Tuning a minibinder against a ParE-like toxin

A tyrosine sits in a helix near the end of the target's chain, offering a binder both an aromatic ring to lean on and a hydroxyl for hydrogen bonding. It belongs to a ParE-like toxin domain-containing protein from a type II toxin-antitoxin system of Bacillales. Its partner here is a 76-residue minibinder that approaches mainly with its second helix. Every structure and effect described comes from a computer prediction, and none is measured.

Target sequence: MDLTFSLTKKMEKLIKKLEKRQRKLVDEYENKKEIILKNPGIGKTLKGDLSEYRVYDWTIQGTGIRLAYVYYMEDNHIVFVYFGTRENFYQELGRYVN

Starting binder: MVEAAKKLLRKLERGEPEGLWEVILLVRGFIRRYVRDEEFKRRLMEVIDRYKRSSYEIFVEKFAEVLREEIEREEQ

The two are predicted to dock like this:
């Protein structure tokens, strides 16, 4: 089954916002997305109510950035949900916790 | 559970979220957190398995149908 992916609407809006003024950050995201697409299990799983999420993190100029996704293995599908600093991160993942 | 199911149903009826995989993420979270009855869980997972490759509209329709039936059953 071929690997597929989608972005949440929030993720699409985030990337569109960043493309004009923060292309380097968008390029970093694209690079990390490719890493994840080649190895969907690479991200660390979260605990508790957020346990479906996997997180891949890296540092840019001393600031930690995290990329959250969900990998549905039986469907071979990845949903990219959000990336950003720690302060925004938890809140945005909670959007899909009912 | 019933209040969480009603909240989810209202979101689905408003077309929220708009994407098929976003709604699958949301409904799987609902099942994990709020659904303890194994028969109800089985029916919901069956909708996901059967309709995850269908259109967004068909998926939402079938999932909401099961929610409505269970809400009514619980409130009898």
């Amino acid at each position: 089954m071929d690997l597929t992916f989608s972005l949440t609407k929030k993720m699409e809006k985030l990337i569109k916002k960043l493309e004009k003024r923060q292309r380097k950050l968008v390029d970093e995201y694209e690079n990390k997305k490719e890493i994840i697409l080649k190895n969907p299990g690479i991200g660390k799983t979260l605990k508790g109510d957020l346990s479906e999420y996997r997180v891949y993190d890296w540092t840019i100029q001393g600031t930690g950035i995290r990329l959250a996704y969900v990998y549905y293995m039986e469907d071979n599908h990845i949903v990219f949900v959000y990336f950003g600093t720690r302060e925004n991160f938890y809140q945005e993942l909670g959007r899909y916790v009912n | 559970m019933v209040e969480a199911a009603k909240k989810l149903l209202r979101k689905l009826e408003r077309g929220e979220p708009e994407g098929l995989w976003e709604v699958i993420l949301l409904v799987r979270g609902f099942i994990r957190r709020y659904v303890r009855d194994e028969e109800f869980k089985r029916r919901l997972m069956e909708v996901i398995d059967r309709y995850k490759r269908s259109s967004y509209e068909i998926f939402v329709e079938k999932f909401a149908e099961v929610l409505r039936e269970e809400i009514e059953r619980e409130e009898q």

Each mutant is made from the best design so far, called the reference, and compared with it. The starting binder is the first reference.

Q: What does E22A do in the binder's second helix?

A: It is predicted to diminish binding sharply. The glutamate lies against target T8 and Y96 and hydrogen bonds to the backbone of target K9. With alanine, the model cannot place the binder reliably, which suggests that the longer, polar side chain is an anchor. E22 stays.

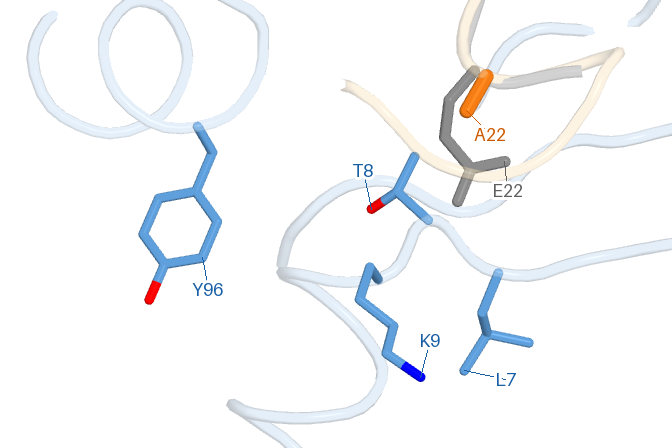
E22A, with the old side chain in gray, the new one in orange, and target L7, T8, K9 and Y96 in blue. These views use one predicted model apiece and draw its polar contacts as dashes; the text goes by what most predictions agree on, which may be fewer bonds.

Q: How about E18A, in the loop before that helix?

A: Predicted affinity increases greatly, and this mutant becomes the reference. Glutamate touches only target K9, whereas alanine nestles against both T8 and K9. Binder E22 also gains a hydrogen bond to target Y96, although some contacts with target V79 and N98 go. A methyl group may let the loop sit more snugly.

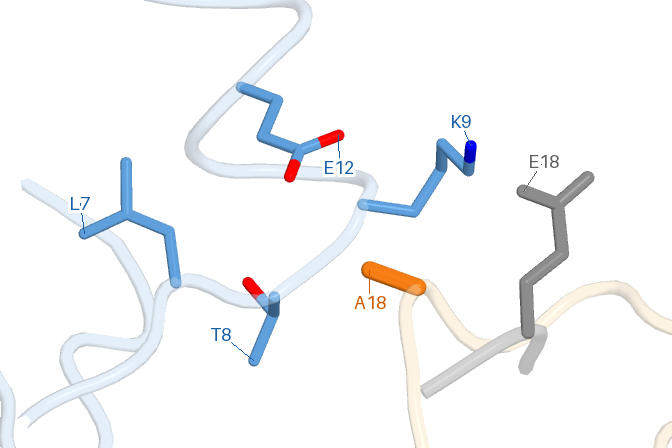
E18A beside target T8, K9 and E12, with the old binder laid onto the new pose.

Q: What follows from F40L, in the third helix?

A: This mutation is predicted to boost binding strongly, and it joins E18A in the reference. Neither side chain keeps up any contact with the target, and binder R33 loses a hydrogen bond to the backbone of target V97, so the contacts do not explain the gain. An effect on the packing of the binder's own helices is one possibility.

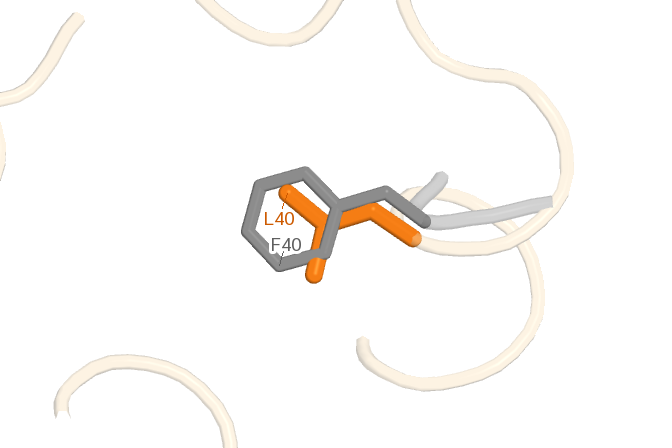
F40L, with no target residue near enough to be drawn.

Q: How does R33Y, in the second helix, fare?

A: The mutant is less likely to bind, by the model. In the reference, arginine touches target D49 and V97, hydrogen bonds to the D49 backbone and forms a salt bridge with target E52. Tyrosine merely rests on D49. This acidic loop probably prefers a positive charge to a neutral ring.

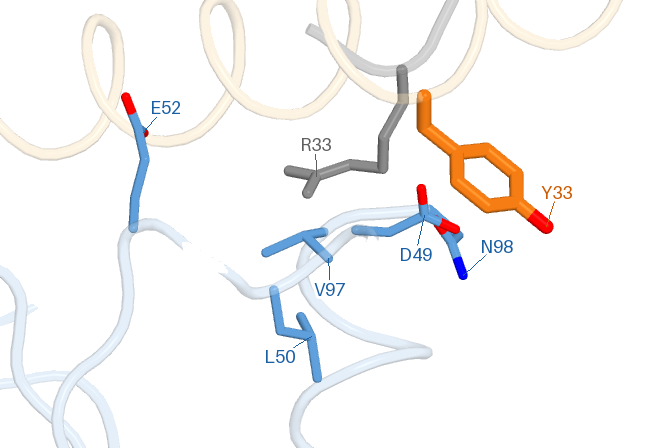
R33Y with target D49, E52 and V97.

Q: What happens with W21E, in the same helix?

A: Predicted affinity decreases steeply. Tryptophan spreads across target Y72, D75 and H77, while glutamate leaves that patch to touch target T8 and hydrogen bond to S6. A small acid probably cannot replace the broad ring, especially next to the negative charge of D75.

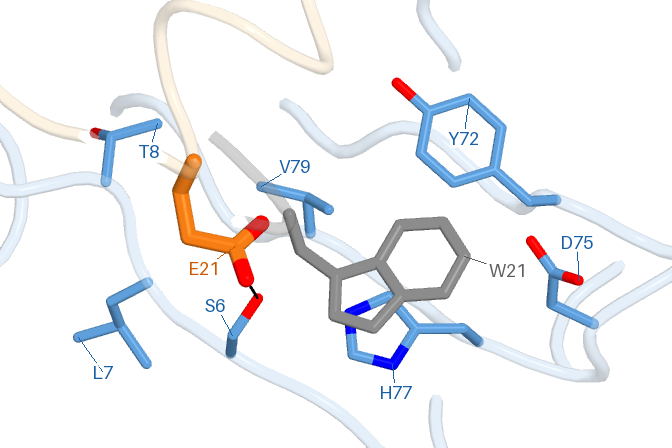
W21E among target S6, T8, Y72, D75 and H77.

Q: One helical turn along, what is the effect of L25F?

A: It is predicted to diminish binding. Leucine fits against target V70, V79 and Y96. Phenylalanine keeps V70 and Y96, gives up V79 and reaches target T8, Y53 and V81, while binder R32 stops packing against target E52. The ring touches more, but may be too bulky to sit well on this hydrophobic patch.

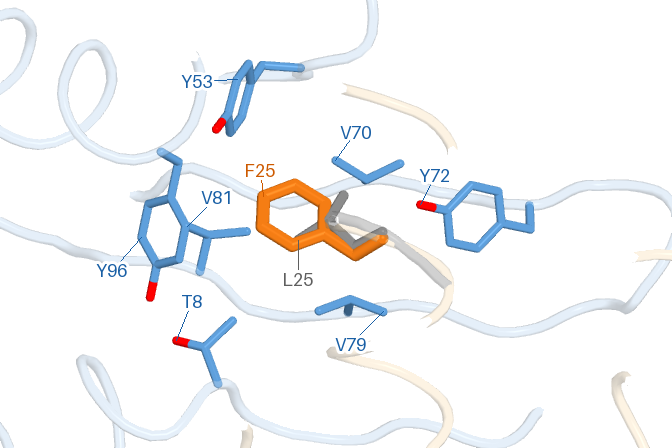
L25F with target Y53, V70, V79, V81 and Y96.

Q: What does the model make of W21F?

A: Predicted affinity decreases. Phenylalanine still meets target D75 and H77 but misses Y72, and the salt bridge from binder K52 to target D75 disappears. The smaller ring seems to do only part of tryptophan's job.

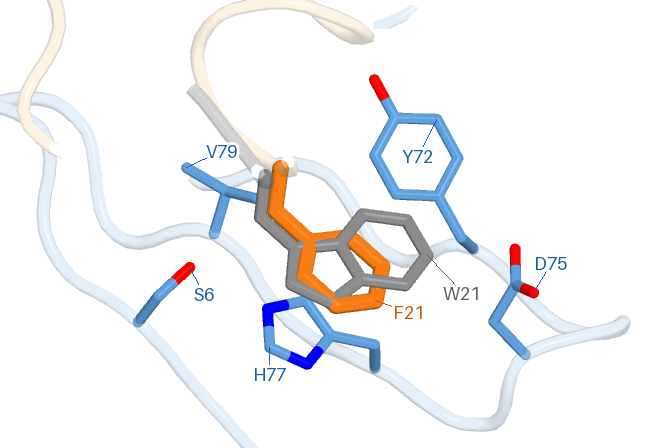
W21F near target Y72, D75 and H77.

Q: Back in the loop, how does A18R compare?

A: This mutant is far less likely to bind, by the model. Alanine's hold on target T8 and K9 is gone, and arginine finds no lasting partner. Target Y96 also loses its hydrogen bond from binder E22 and its contact with binder L25. There may be no room to tuck in such a long side chain.

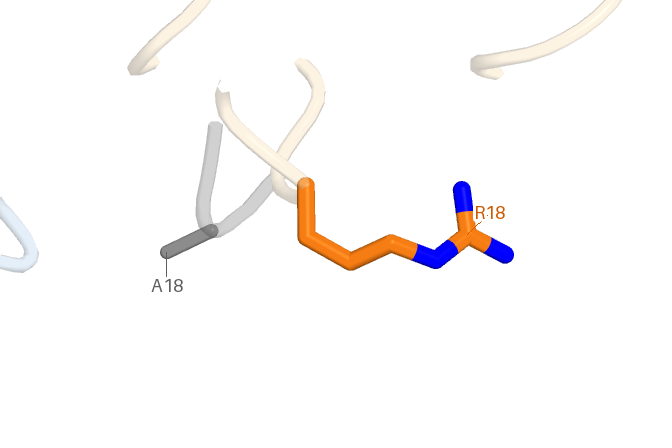
A18R, with the old binder laid onto the new pose and no target residue within drawing range.

Q: What comes of W21L?

A: The mutation is predicted to diminish binding severely. Where tryptophan covers target Y72, D75 and H77, leucine yields no trustworthy arrangement of the complex to inspect. Hydrophobic character alone appears insufficient here.

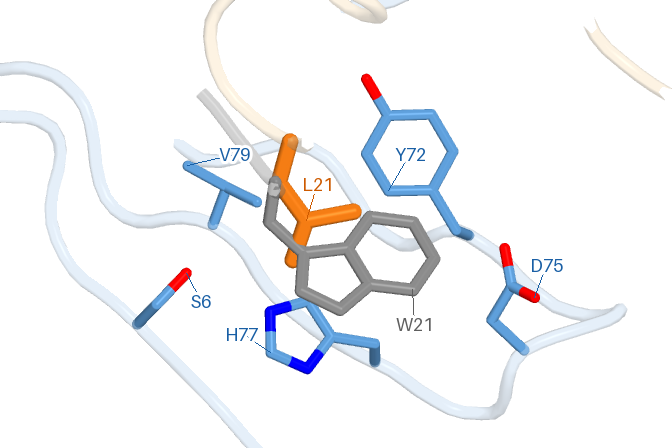
W21L with target Y72, D75, H77 and V79.

Q: And L26R, in the second helix?

A: Predicted affinity decreases by a wide margin. Like leucine, arginine lies against target Y96, and it adds a hydrogen bond to the backbone of target R95. Elsewhere, binder A18 parts from target T8, and binder K7 and R33 lose their hydrogen bonds to the backbones of target N98 and D49. The new bond may come at the expense of the wider fit.

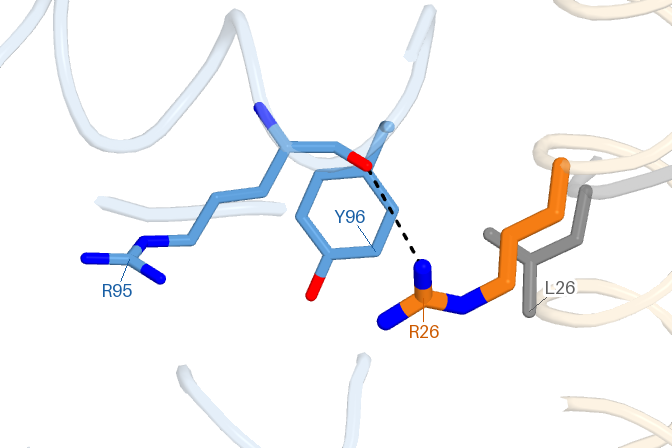
L26R next to target R95 and Y96.

Q: What if A18E restores the original glutamate, now alongside L40?

A: By the model, binding becomes much less likely. Glutamate forms a salt bridge with target K9 but lacks alanine's contact with T8, and binder R32 loses its salt bridge to target E52. Close fit seems to count for more at this position than pairing opposite charges.

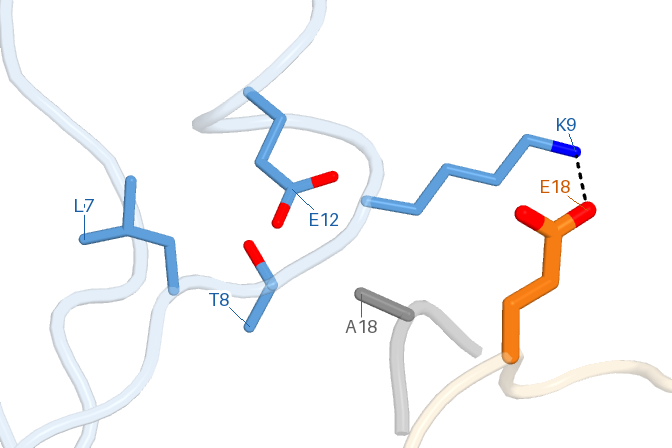
A18E alongside target T8, K9 and E12.

Q: Where does R28W, in the second helix, leave things?

A: Predicted affinity is about unchanged, and the reference keeps its arginine. That side chain rests on target Y72, which tryptophan only grazes. The contact probably contributes little.

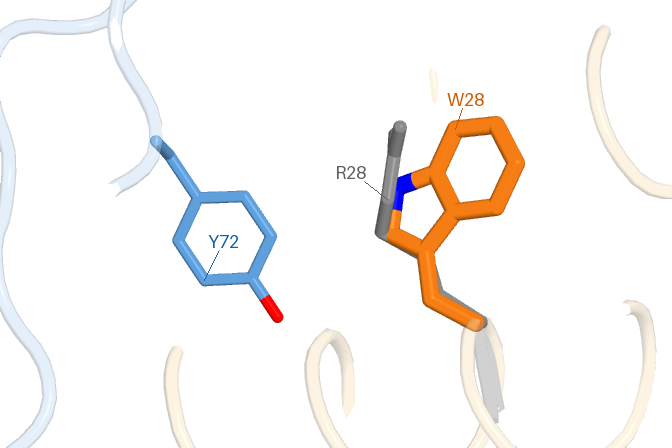
R28W beside target Y72.

Q: What does A18V do to the loop?

A: It is predicted to diminish binding greatly. Unlike alanine on target T8 and K9, valine makes no persistent contact, and binder R33 trades its salt bridge with target E52 for one with D49. Even a small branched side chain may be too much for this spot.

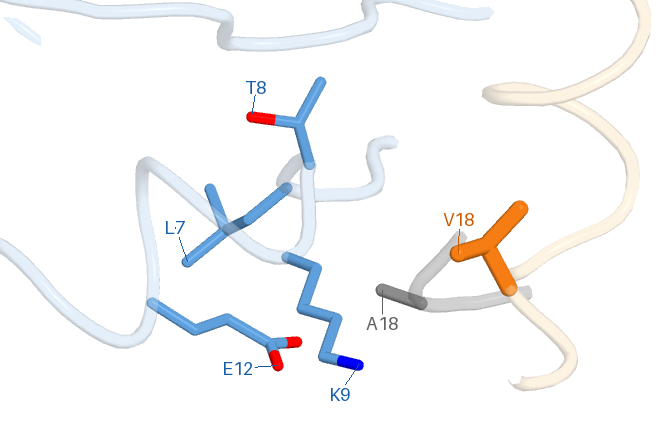
A18V with target L7, T8 and K9.

Q: And A18G, at the same position?

A: Predicted affinity again decreases sharply. Glycine only brushes target K9 and loses T8. Removing the methyl group takes away packing surface and may also loosen the loop, so small size alone does not seem to account for alanine's advantage.

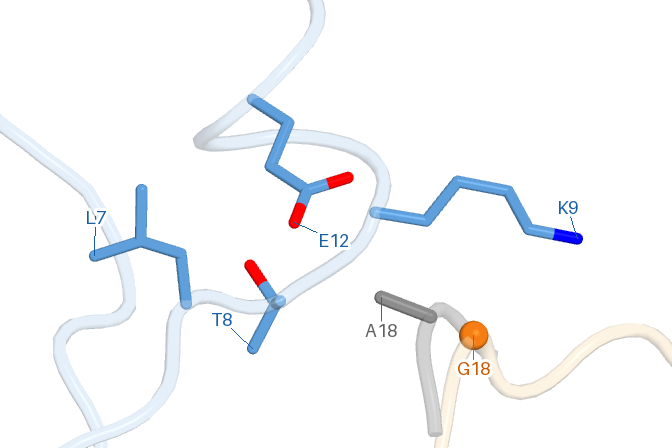
A18G near target T8, K9 and E12.

Q: How does the W21H mutant fare?

A: It is much less likely to bind, by the model. Histidine retains tryptophan's contacts with target Y72, D75 and H77, adds V79, and makes hydrogen bonds with Y72 and D75. However, the binder shifts, and its A18 comes away from target T8 and K9. Accommodating the smaller ring may cost the loop its seat.

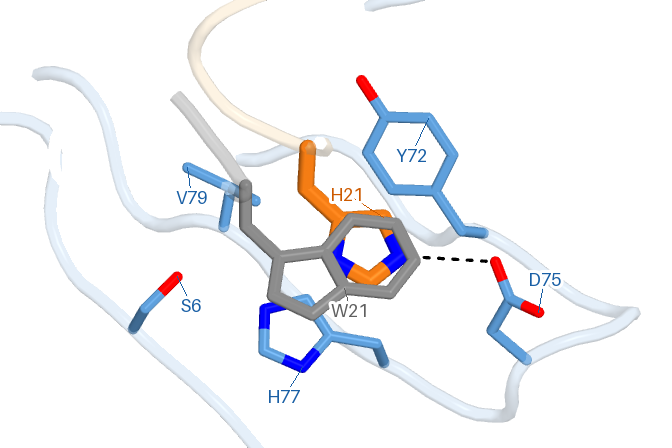
W21H amid target Y72, D75, H77 and V79.

Q: What is the result of L26V?

A: The mutation is predicted to diminish binding markedly. Both side chains touch target Y96, so the local contact does not explain the drop. As with arginine here, binder A18 loses target T8 and binder K7 loses the backbone of target N98, hinting that leucine's shape helps position the whole binder.

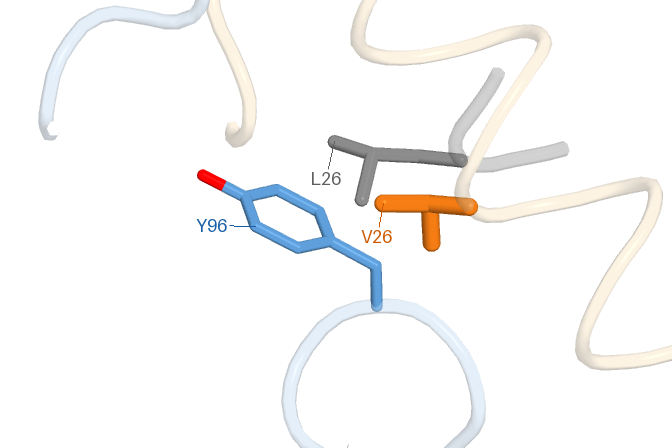
L26V against target Y96.

The best design overall carries E18A and F40L. Its predicted affinity is far above that of the starting binder, and its interface is modelled with confidence.

Final binder: MVEAAKKLLRKLERGEPAGLWEVILLVRGFIRRYVRDEELKRRLMEVIDRYKRSSYEIFVEKFAEVLREEIEREEQ

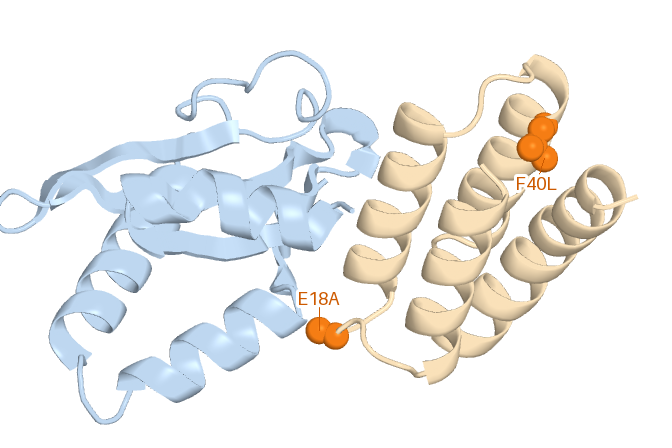
The whole final complex, with the target in pale blue, the binder in pale orange and the side chains changed by E18A and F40L as orange spheres.

For this target, the predictions favor an interface carried by the binder's second helix. They call for tryptophan at 21 to span target Y72, D75 and H77, and glutamate at 22 to hydrogen bond with target Y96 and the K9 backbone. Leucines at 25 and 26 suit the surface around target Y96, and arginine at 33 suits the acidic loop holding target D49 and E52. Outside that helix, they favor alanine at 18 against target T8 and K9, and leucine at 40, despite its lack of steady target contact.

Binder position 28 tolerates tryptophan, but the other positions tested are choosier. The predictions argue against smaller side chains at 21 or 22, an aromatic ring at 25 or 33, arginine or valine at 26, and going either larger or smaller than alanine at 18. They also caution against chasing a new hydrogen bond or salt bridge at the cost of the existing fit.